The starting design is a 72-residue minibinder with three helices, set against a bacterial YbjN domain-containing protein.

Target: MTISAKAFCLLAGLLFGLPAQAWEIGEFRNGMSRSEVQQALKTWNFDQTMPVGNDGLFAYDLPGNPTGRRFLFTFCNDKLVAFDQEIEPDFRHFVTIASNYSNLYGNPLKVIPYTSVVASGEKNLLAMFWRKGSDYLGLKYVLYANSEQLSMTVQVGNNCWQAPR

Starting binder: MEEREEEEEEFEELIEEFKQTLEYAKENGMSRDELSMALYSAGQRYMFRDIDWDLLNRLDDLAEEDLEDYYD

Predicted structure:
């Protein structure tokens, strides 16, 4: 019985059940433990990290830091399943990403327009969600009277909560 | 009716996580800026859940009330 090295490698990959195309962003990937995420965060030099509830980890820069980064990690049974990050807050940037996601992945699964009045004035929010294989993608644009926020979310389906659908 | 009951239970869990985050901030003597970050992080968790407009309204109301009570 002779099997080429290429054929054996392909079979071995199939036999071990490599995970479906679950999300990976830089050194953060679906399935990391909290400890592994905290180790990876060391090279980022965030001003602070803090727990969020029982299953979240928030890494952020304080308001005086012009870098202004905010990463939110959410775990299900100590396995990283969701990652949210703020990105450059610009309405054109939001539309461009939403257009690209729609072209690549089809119509959004869910669109949430929302407005309210909070202490800082009027808040206007548009959140959009897509399915990409086993992953769910989210994009949220928020306009306050004097500022903008834009964030991107990736997550995989899990048994701790129901993703937007 | 079971779908409604499950949604309300999930909503109450999110509210409890929000309150736990706020309590963590208060117990650790966090500044108003640090509390603001804690509330932001709790709010961002809604992006992971299948939530609706009514939940967003109720969470915004709670965040506004709790933040004002924390500082005069």
């Amino acid at each position: 019985m002779t099997i080429s090295a290429k054929a054996f490698c392909l079979l071995a990959g199939l036999l071990f059940g490599l995970p479906a195309q679950a999300w990976e962003i830089g050194e953060f990937r679906n399935g990391m433990s909290r400890s592994e995420v905290q180790q990876a965060l060391k090279t980022w030099n965030f001003d602070q990290t803090m727990p969020v509830g029982n299953d979240g980890l928030f890494a952020y820069d304080l308001p005086g830091n012009p870098t202004g980064r905010r990463f939110l990690f959410t775990f299900c049974n100590d396995k990283l399943v969701a990652f949210d990050q703020e990105i450059e807050p610009d309405f054109r940037h939001f539309v461009t990403i939403a257009s690209n996601y729609s072209n690549l992945y089809g119509n959004p699964l869910k669109v949430i327009p929302y407005t309210s009045v909070v202490a800082s004035g009027e808040k206007n929010l548009l959140a959009m969600f897509w399915r990409k294989g086993s992953d769910y993608l989210g994009l949220k644009y928020v306009l306050y009277a004097n500022s903008e926020q834009l964030s991107m979310t990736v997550q995989v389906g899990n048994n701790c909560w129901q993703a937007p659908r | 009716m079971e779908e409604r009951e499950e949604e309300e239970e999930e909503f109450e869990e999110l509210i409890e996580e929000f309150k736990q985050t706020l309590e963590y901030a208060k117990e650790n003597g966090m500044s108003r800026d640090e509390l603001s970050m804690a509330l932001y992080s709790a709010g961002q968790r809604y992006m992971f859940r299948d939530i609706d407009w009514d939940l967003l309204n109720r969470l915004d109301d709670l965040a506004e009330e709790d933040l004002e009570d924390y500082y005069d």

The binder's second helix lies across the target's strands, and its first helix touches target M50 and P51. The loop after the second helix meets target W161 and Q162, while the third helix runs past target Y114. All structures and binding changes here are computed, not measured. Each step mutates the working design, the best version so far.

## Step 1: Positions 45, 49 and 57

Problem: Is the combination of R to L at position 45, R to K at position 49 and N to F at position 57 an upgrade?

Solution: No, a predicted downgrade. Binder R45 forms a salt bridge with target D55, binder R49 rests on target W161, and binder N57 hydrogen-bonds to target Y114. The mutant has no reliable pose, and we cannot single out a culprit.

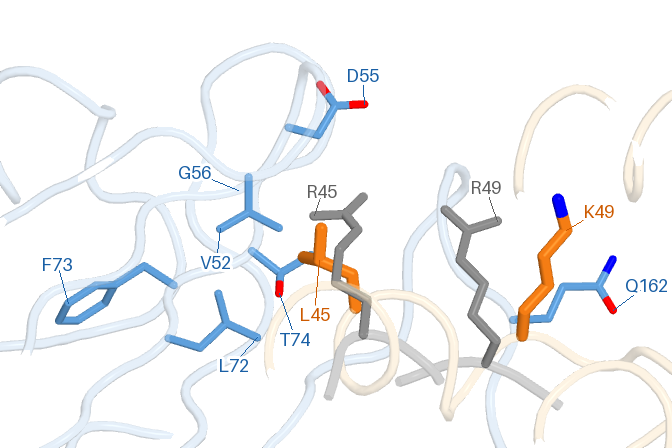
R to L at position 45 and R to K at position 49 near target D55, L72 and Q162, with old side chains gray, new ones orange and target residues blue. Here and below, any dashes link polar atoms that lie close in one sampled model; some don't hold up in repeat predictions, and the text doesn't count them.

## Step 2: Position 44

Problem: Consider Q to L at position 44. Does it raise, lower or preserve binding?

Solution: It lowers predicted binding. From the second helix, binder Q44 hydrogen-bonds to target D84, K140 and S151. Leucine's side chain cannot make such bonds, which may be why no convincing pose emerges.

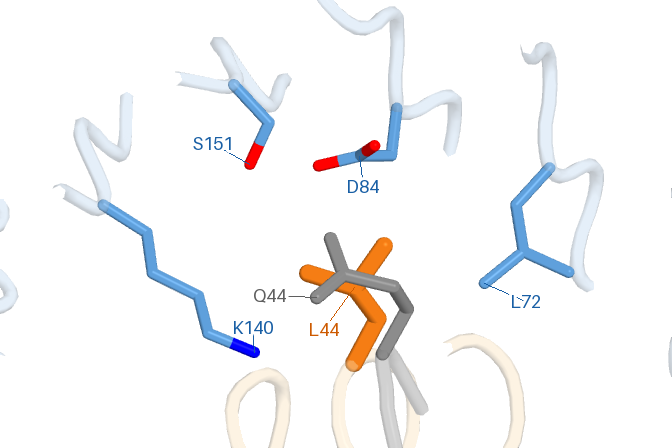
Q to L at position 44, with target D84, K140 and S151.

## Step 3: Position 48

Problem: True or false: F to Q at position 48 strengthens binding.

Solution: True, predicted binding improves. The binder's loop residue F48 packs against a partly polar patch including target D84, T153 and W161. Glutamine keeps the backbone bonds to target Q155 and W161 and adds hydrogen bonds to target T74 and D84, apparently a better chemical match. Q48 joins the working design.

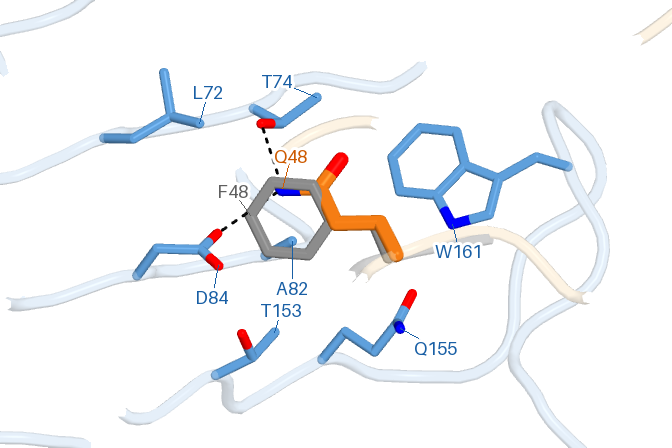
F to Q at position 48, with target T74, D84 and W161.

## Step 4: Position 49

Problem: Does R to I at position 49 do anything to binding?

Solution: Yes, it sharply weakens predicted binding. Binder R49 lies against target W161, and with isoleucine the complex has no dependable pose. Arginine's flat, charged tip may suit that aromatic ring better than a branched hydrocarbon does.

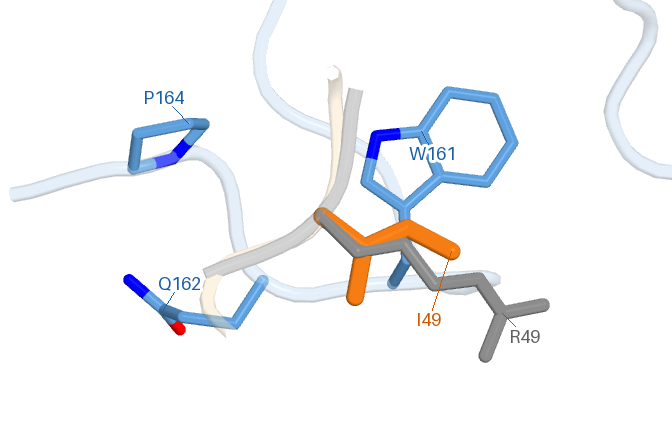
R to I at position 49, with target W161 and Q162.

## Step 5: Position 50

Problem: Is D to T at position 50 an upgrade?

Solution: No, a large predicted downgrade. The binder's loop residue D50 forms salt bridges with target K110 and R165. Neutral threonine cannot, which plausibly explains why the mutant cannot be placed with confidence.

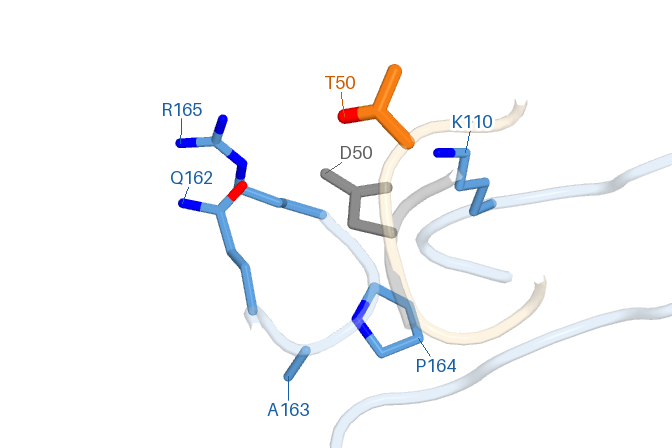
D to T at position 50, with target K110, Q162 and R165.

## Step 6: Position 40

Problem: Consider Y to A at position 40. Does it raise, lower or preserve binding?

Solution: It roughly preserves predicted binding. Binder Y40 packs against target F58, R70, E86 and Q149, whereas alanine makes no lasting contact. New hydrogen bonds from binder Q44 and R45 may compensate. With no clear gain, Y40 stays.

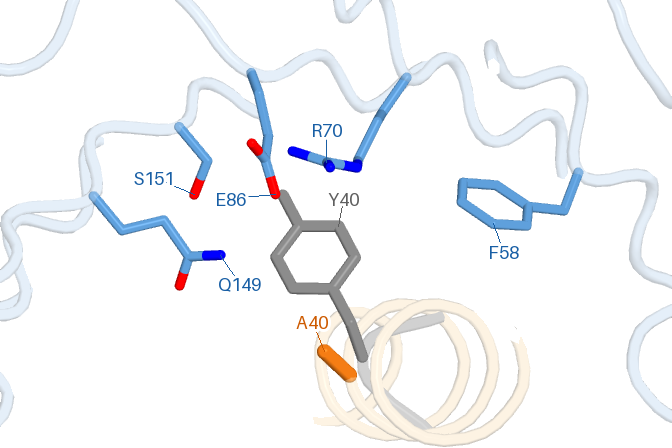
Y to A at position 40, with target F58, R70 and E86.

## Step 7: Position 49

Problem: True or false: R to E at position 49 strengthens binding.

Solution: False; predicted binding gets much weaker. Glutamate reverses the charge beside target W161, and no trustworthy pose remains. Since isoleucine and the lysine-containing combination also lose, arginine's shape may matter along with its charge.

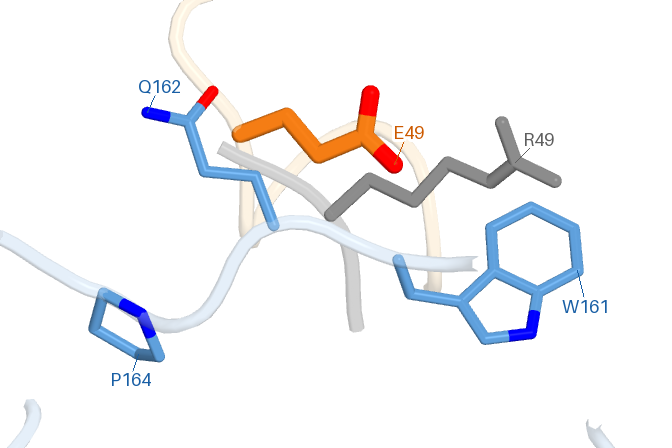
R to E at position 49, with target W161 and Q162.

## Step 8: Positions 20, 60 and 64

Problem: Do Q to R at position 20, D to E at position 60 and E to K at position 64 together change binding?

Solution: Yes, they weaken it in the prediction. On the first helix, binder R20 turns a glancing contact with target N54 into a hydrogen bond. On the third, binder E60 keeps the salt bridge to target K123 but loses Y114, and binder K64 lets go of target V118. The losses seem to outweigh the gain.

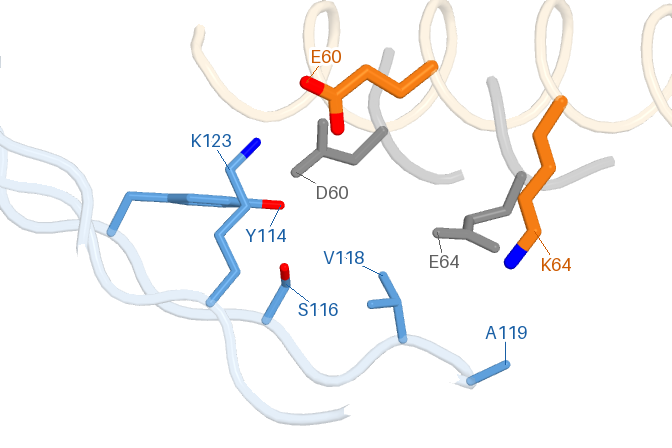
D to E at position 60 and E to K at position 64, with target Y114, V118 and K123.

## Step 9: Positions 21, 40 and 41

Problem: Is the combination of T to W at position 21, Y to D at position 40 and S to M at position 41 an upgrade?

Solution: No, a large predicted downgrade, with no credible pose. Binder T21 grazes target M50 and V52, and binder S41 sits against target F58, so larger residues may crowd them. Binder D40 might also repel target E86. This step cannot separate those possibilities.

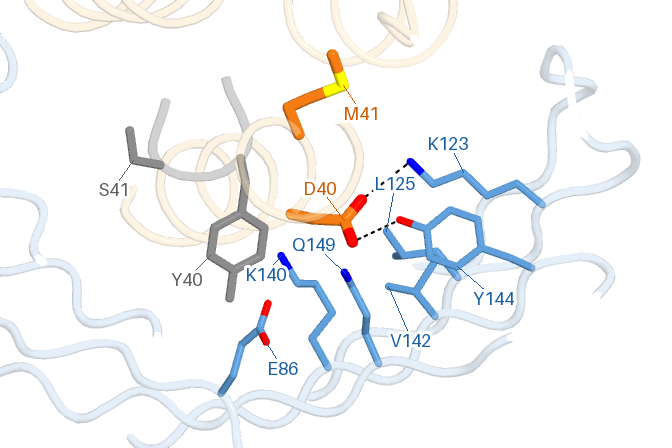
Y to D at position 40 and S to M at position 41, with target E86, K140 and Y144.

## Step 10: Position 47

Problem: Consider M to S at position 47. Does it raise, lower or preserve binding?

Solution: It raises predicted binding. Late in the second helix, binder M47 packs against target A127, F129 and K140. Serine trades that packing for a hydrogen bond to K140, suggesting that the lysine prefers a small polar neighbor. We keep S47.

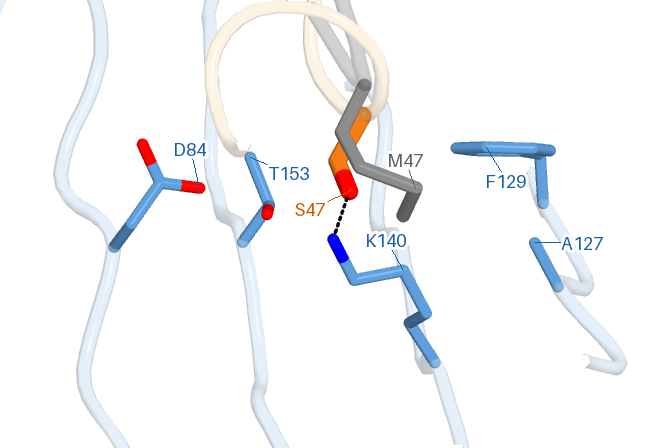
M to S at position 47, with target A127, F129 and K140.

## Step 11: Position 44

Problem: True or false: with Q48 and S47 in the binder, Q to L at position 44 strengthens binding.

Solution: False; predicted binding falls steeply. Here binder Q44 only brushes target L72, D84, K140 and S151, while leucine packs against L72. These contacts do not explain so large a drop.

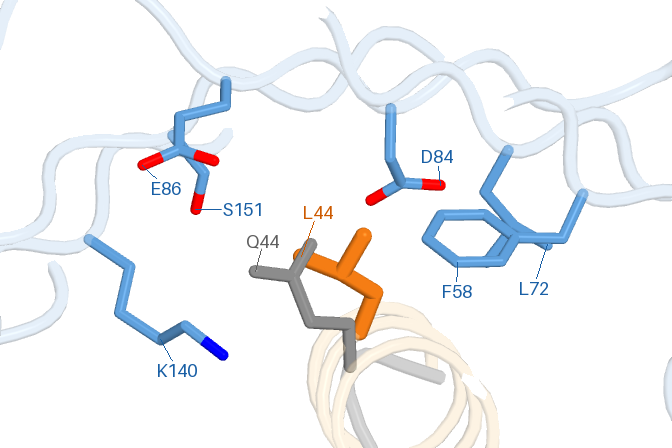
Q to L at position 44, with target L72, D84 and K140.

## Step 12: Positions 42, 48 and 57

Problem: Do A to L at position 42, Q to H at position 48 and N to D at position 57 together affect binding?

Solution: Yes, they strengthen predicted binding. Binder L42 reaches hydrophobic target V52, where alanine has no stable contact. Binder H48 gives up the hydrogen bond to target T74 but keeps the one to D84. Binder D57 still bonds to target Y114, adding a hydrogen bond to S116 and a salt bridge with K123. No single mutation can claim the gain, and all three carry forward.

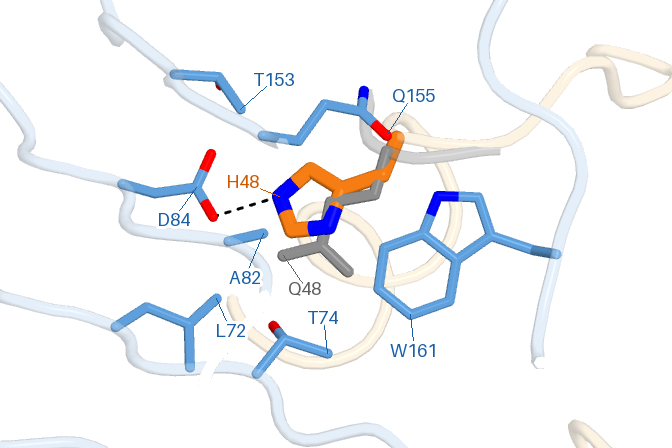
Q to H at position 48, with target T74, D84 and W161.

## Step 13: Position 44

Problem: In this new working design, is Q to L at position 44 an upgrade?

Solution: No, a large predicted downgrade. Binder Q44 now hydrogen-bonds to target D84, K140, S151 and T153, while leucine merely packs against D84. Its losses in three backgrounds suggest that this polar site disfavors a hydrocarbon.

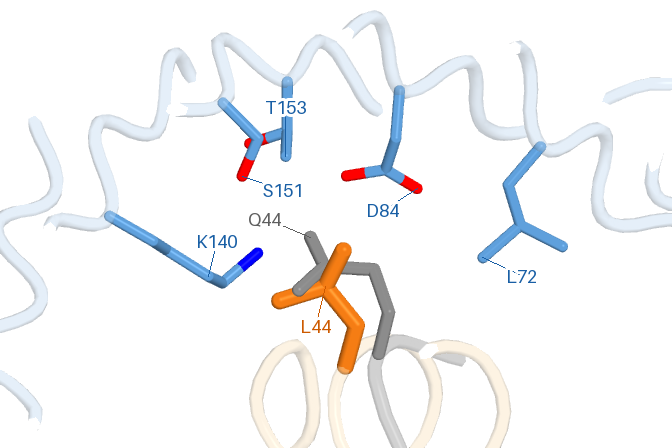
Q to L at position 44, with target D84, K140, S151 and T153.

## Step 14: Position 53

Problem: Consider W to E at position 53. Does it raise, lower or preserve binding?

Solution: It greatly lowers predicted binding. On the third helix, binder W53 spreads across target I112, Y114, L125, A127 and K140. Glutamate retains only Y114, and is probably too small and too charged for this largely hydrophobic patch.

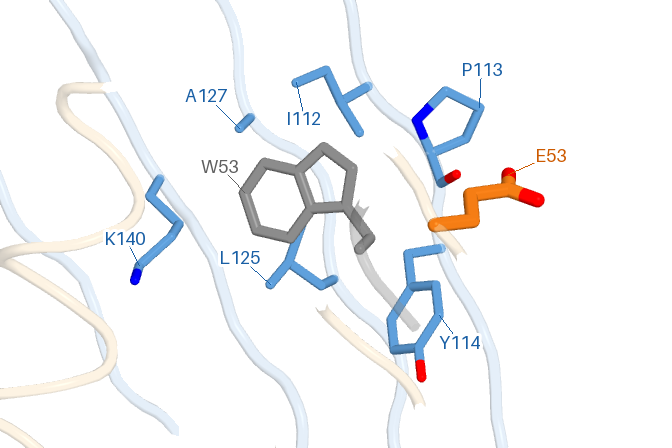
W to E at position 53, with target I112, Y114 and L125.

## Step 15: Positions 40, 44 and 57

Problem: True or false: Y to R at position 40, Q to D at position 44 and D to S at position 57 together strengthen binding.

Solution: False; predicted binding is far weaker. Binder R40 gains packing against target Y144, but binder D44 exchanges glutamine's hydrogen-bond network for a salt bridge with target K140. Binder S57 loses target S116, V118 and K123 and only skims Y114. Either shortened side chain could contribute.

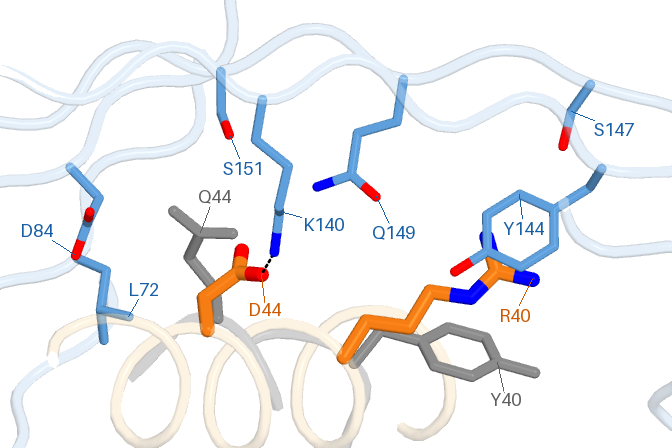
Q to D at position 44 and Y to R at position 40, with target D84, K140 and Y144.

## Step 16: Position 30

Problem: Does M to V at position 30 do anything to binding?

Solution: Yes, it strengthens predicted binding. In the loop between the first two helices, binder M30 touches target M50, while valine touches both M50 and Y60. The whole binder also shifts, bringing its F18 and T21 onto target V52, so the gain may come from this reseating. V30 enters the working design.

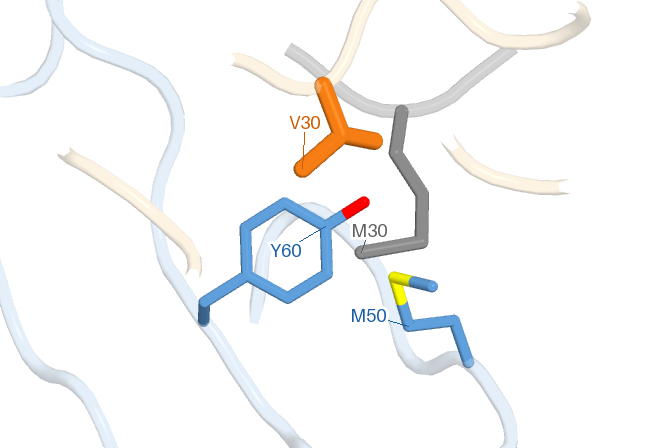
M to V at position 30, with target M50 and Y60 and the old binder overlaid on the new pose.

## Step 17: Position 61

Problem: Is D to N at position 61 an upgrade?

Solution: No, a large predicted downgrade. On the third helix, binder D61 packs against target V118 and A119 and hydrogen-bonds to the A119 backbone. Asparagine keeps all but the A119 packing, so local contacts explain little. The pose shifts, however, and the packing against target V52 and Y60 gained in step 16 disappears.

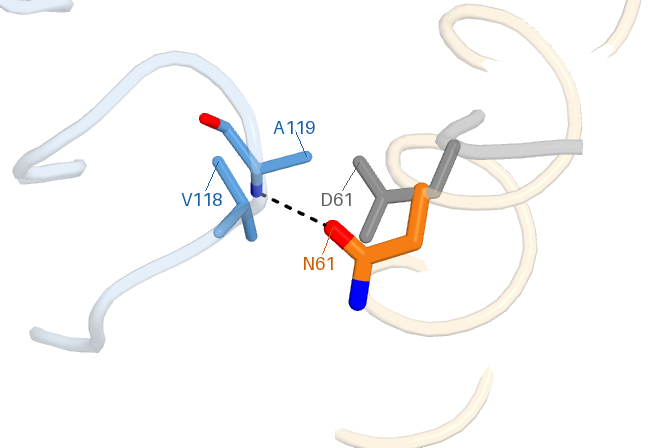
D to N at position 61, with target V118 and A119.

## What the target favors

The best design comes from step 16 and carries V30, L42, S47, H48 and D57. Its modelled interface is confident, and it is predicted to bind far better than the start.

Final binder: MEEREEEEEEFEELIEEFKQTLEYAKENGVSRDELSMALYSLGQRYSHRDIDWDLLDRLDDLAEEDLEDYYD

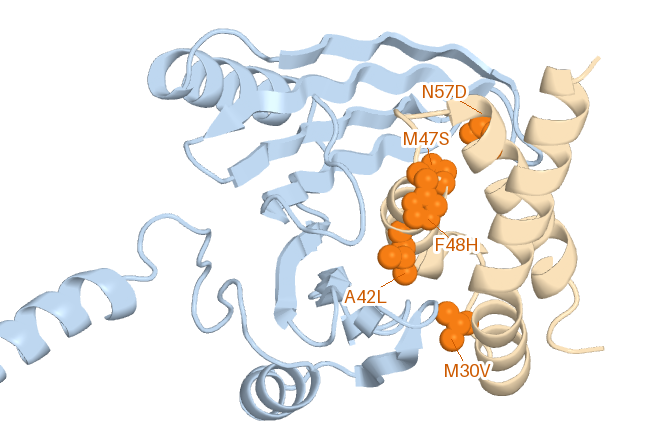
The final complex, with the target pale blue, the binder pale orange and side chains that differ from the start as orange spheres.

The predictions favor hydrophobic side chains over target M50, V52, F58 and Y60, supplied by binder F18, Y24, V30, L35, A38 and L42. They also favor a large aromatic at binder position 53, against target Y114 and L125. Acidic residues suit binder position 50, facing target K110, position 57, facing target K123, and position 61, beside target A119.

Around target D84 and K140, the predictions favor polar binder residues: Q44, S47, and glutamine or histidine at 48. They also favor keeping R49. These preferences come from earlier poses, however. In the final one, those positions make no steady contact, and binder S41 and R45 engage target D84.

The computed results argue against leucine at binder position 44, replacing R49 or W53, and removing the charge at 50 or 61. Binder Y40 appears more dispensable, since alanine leaves predicted binding about the same in the pose where it is tried.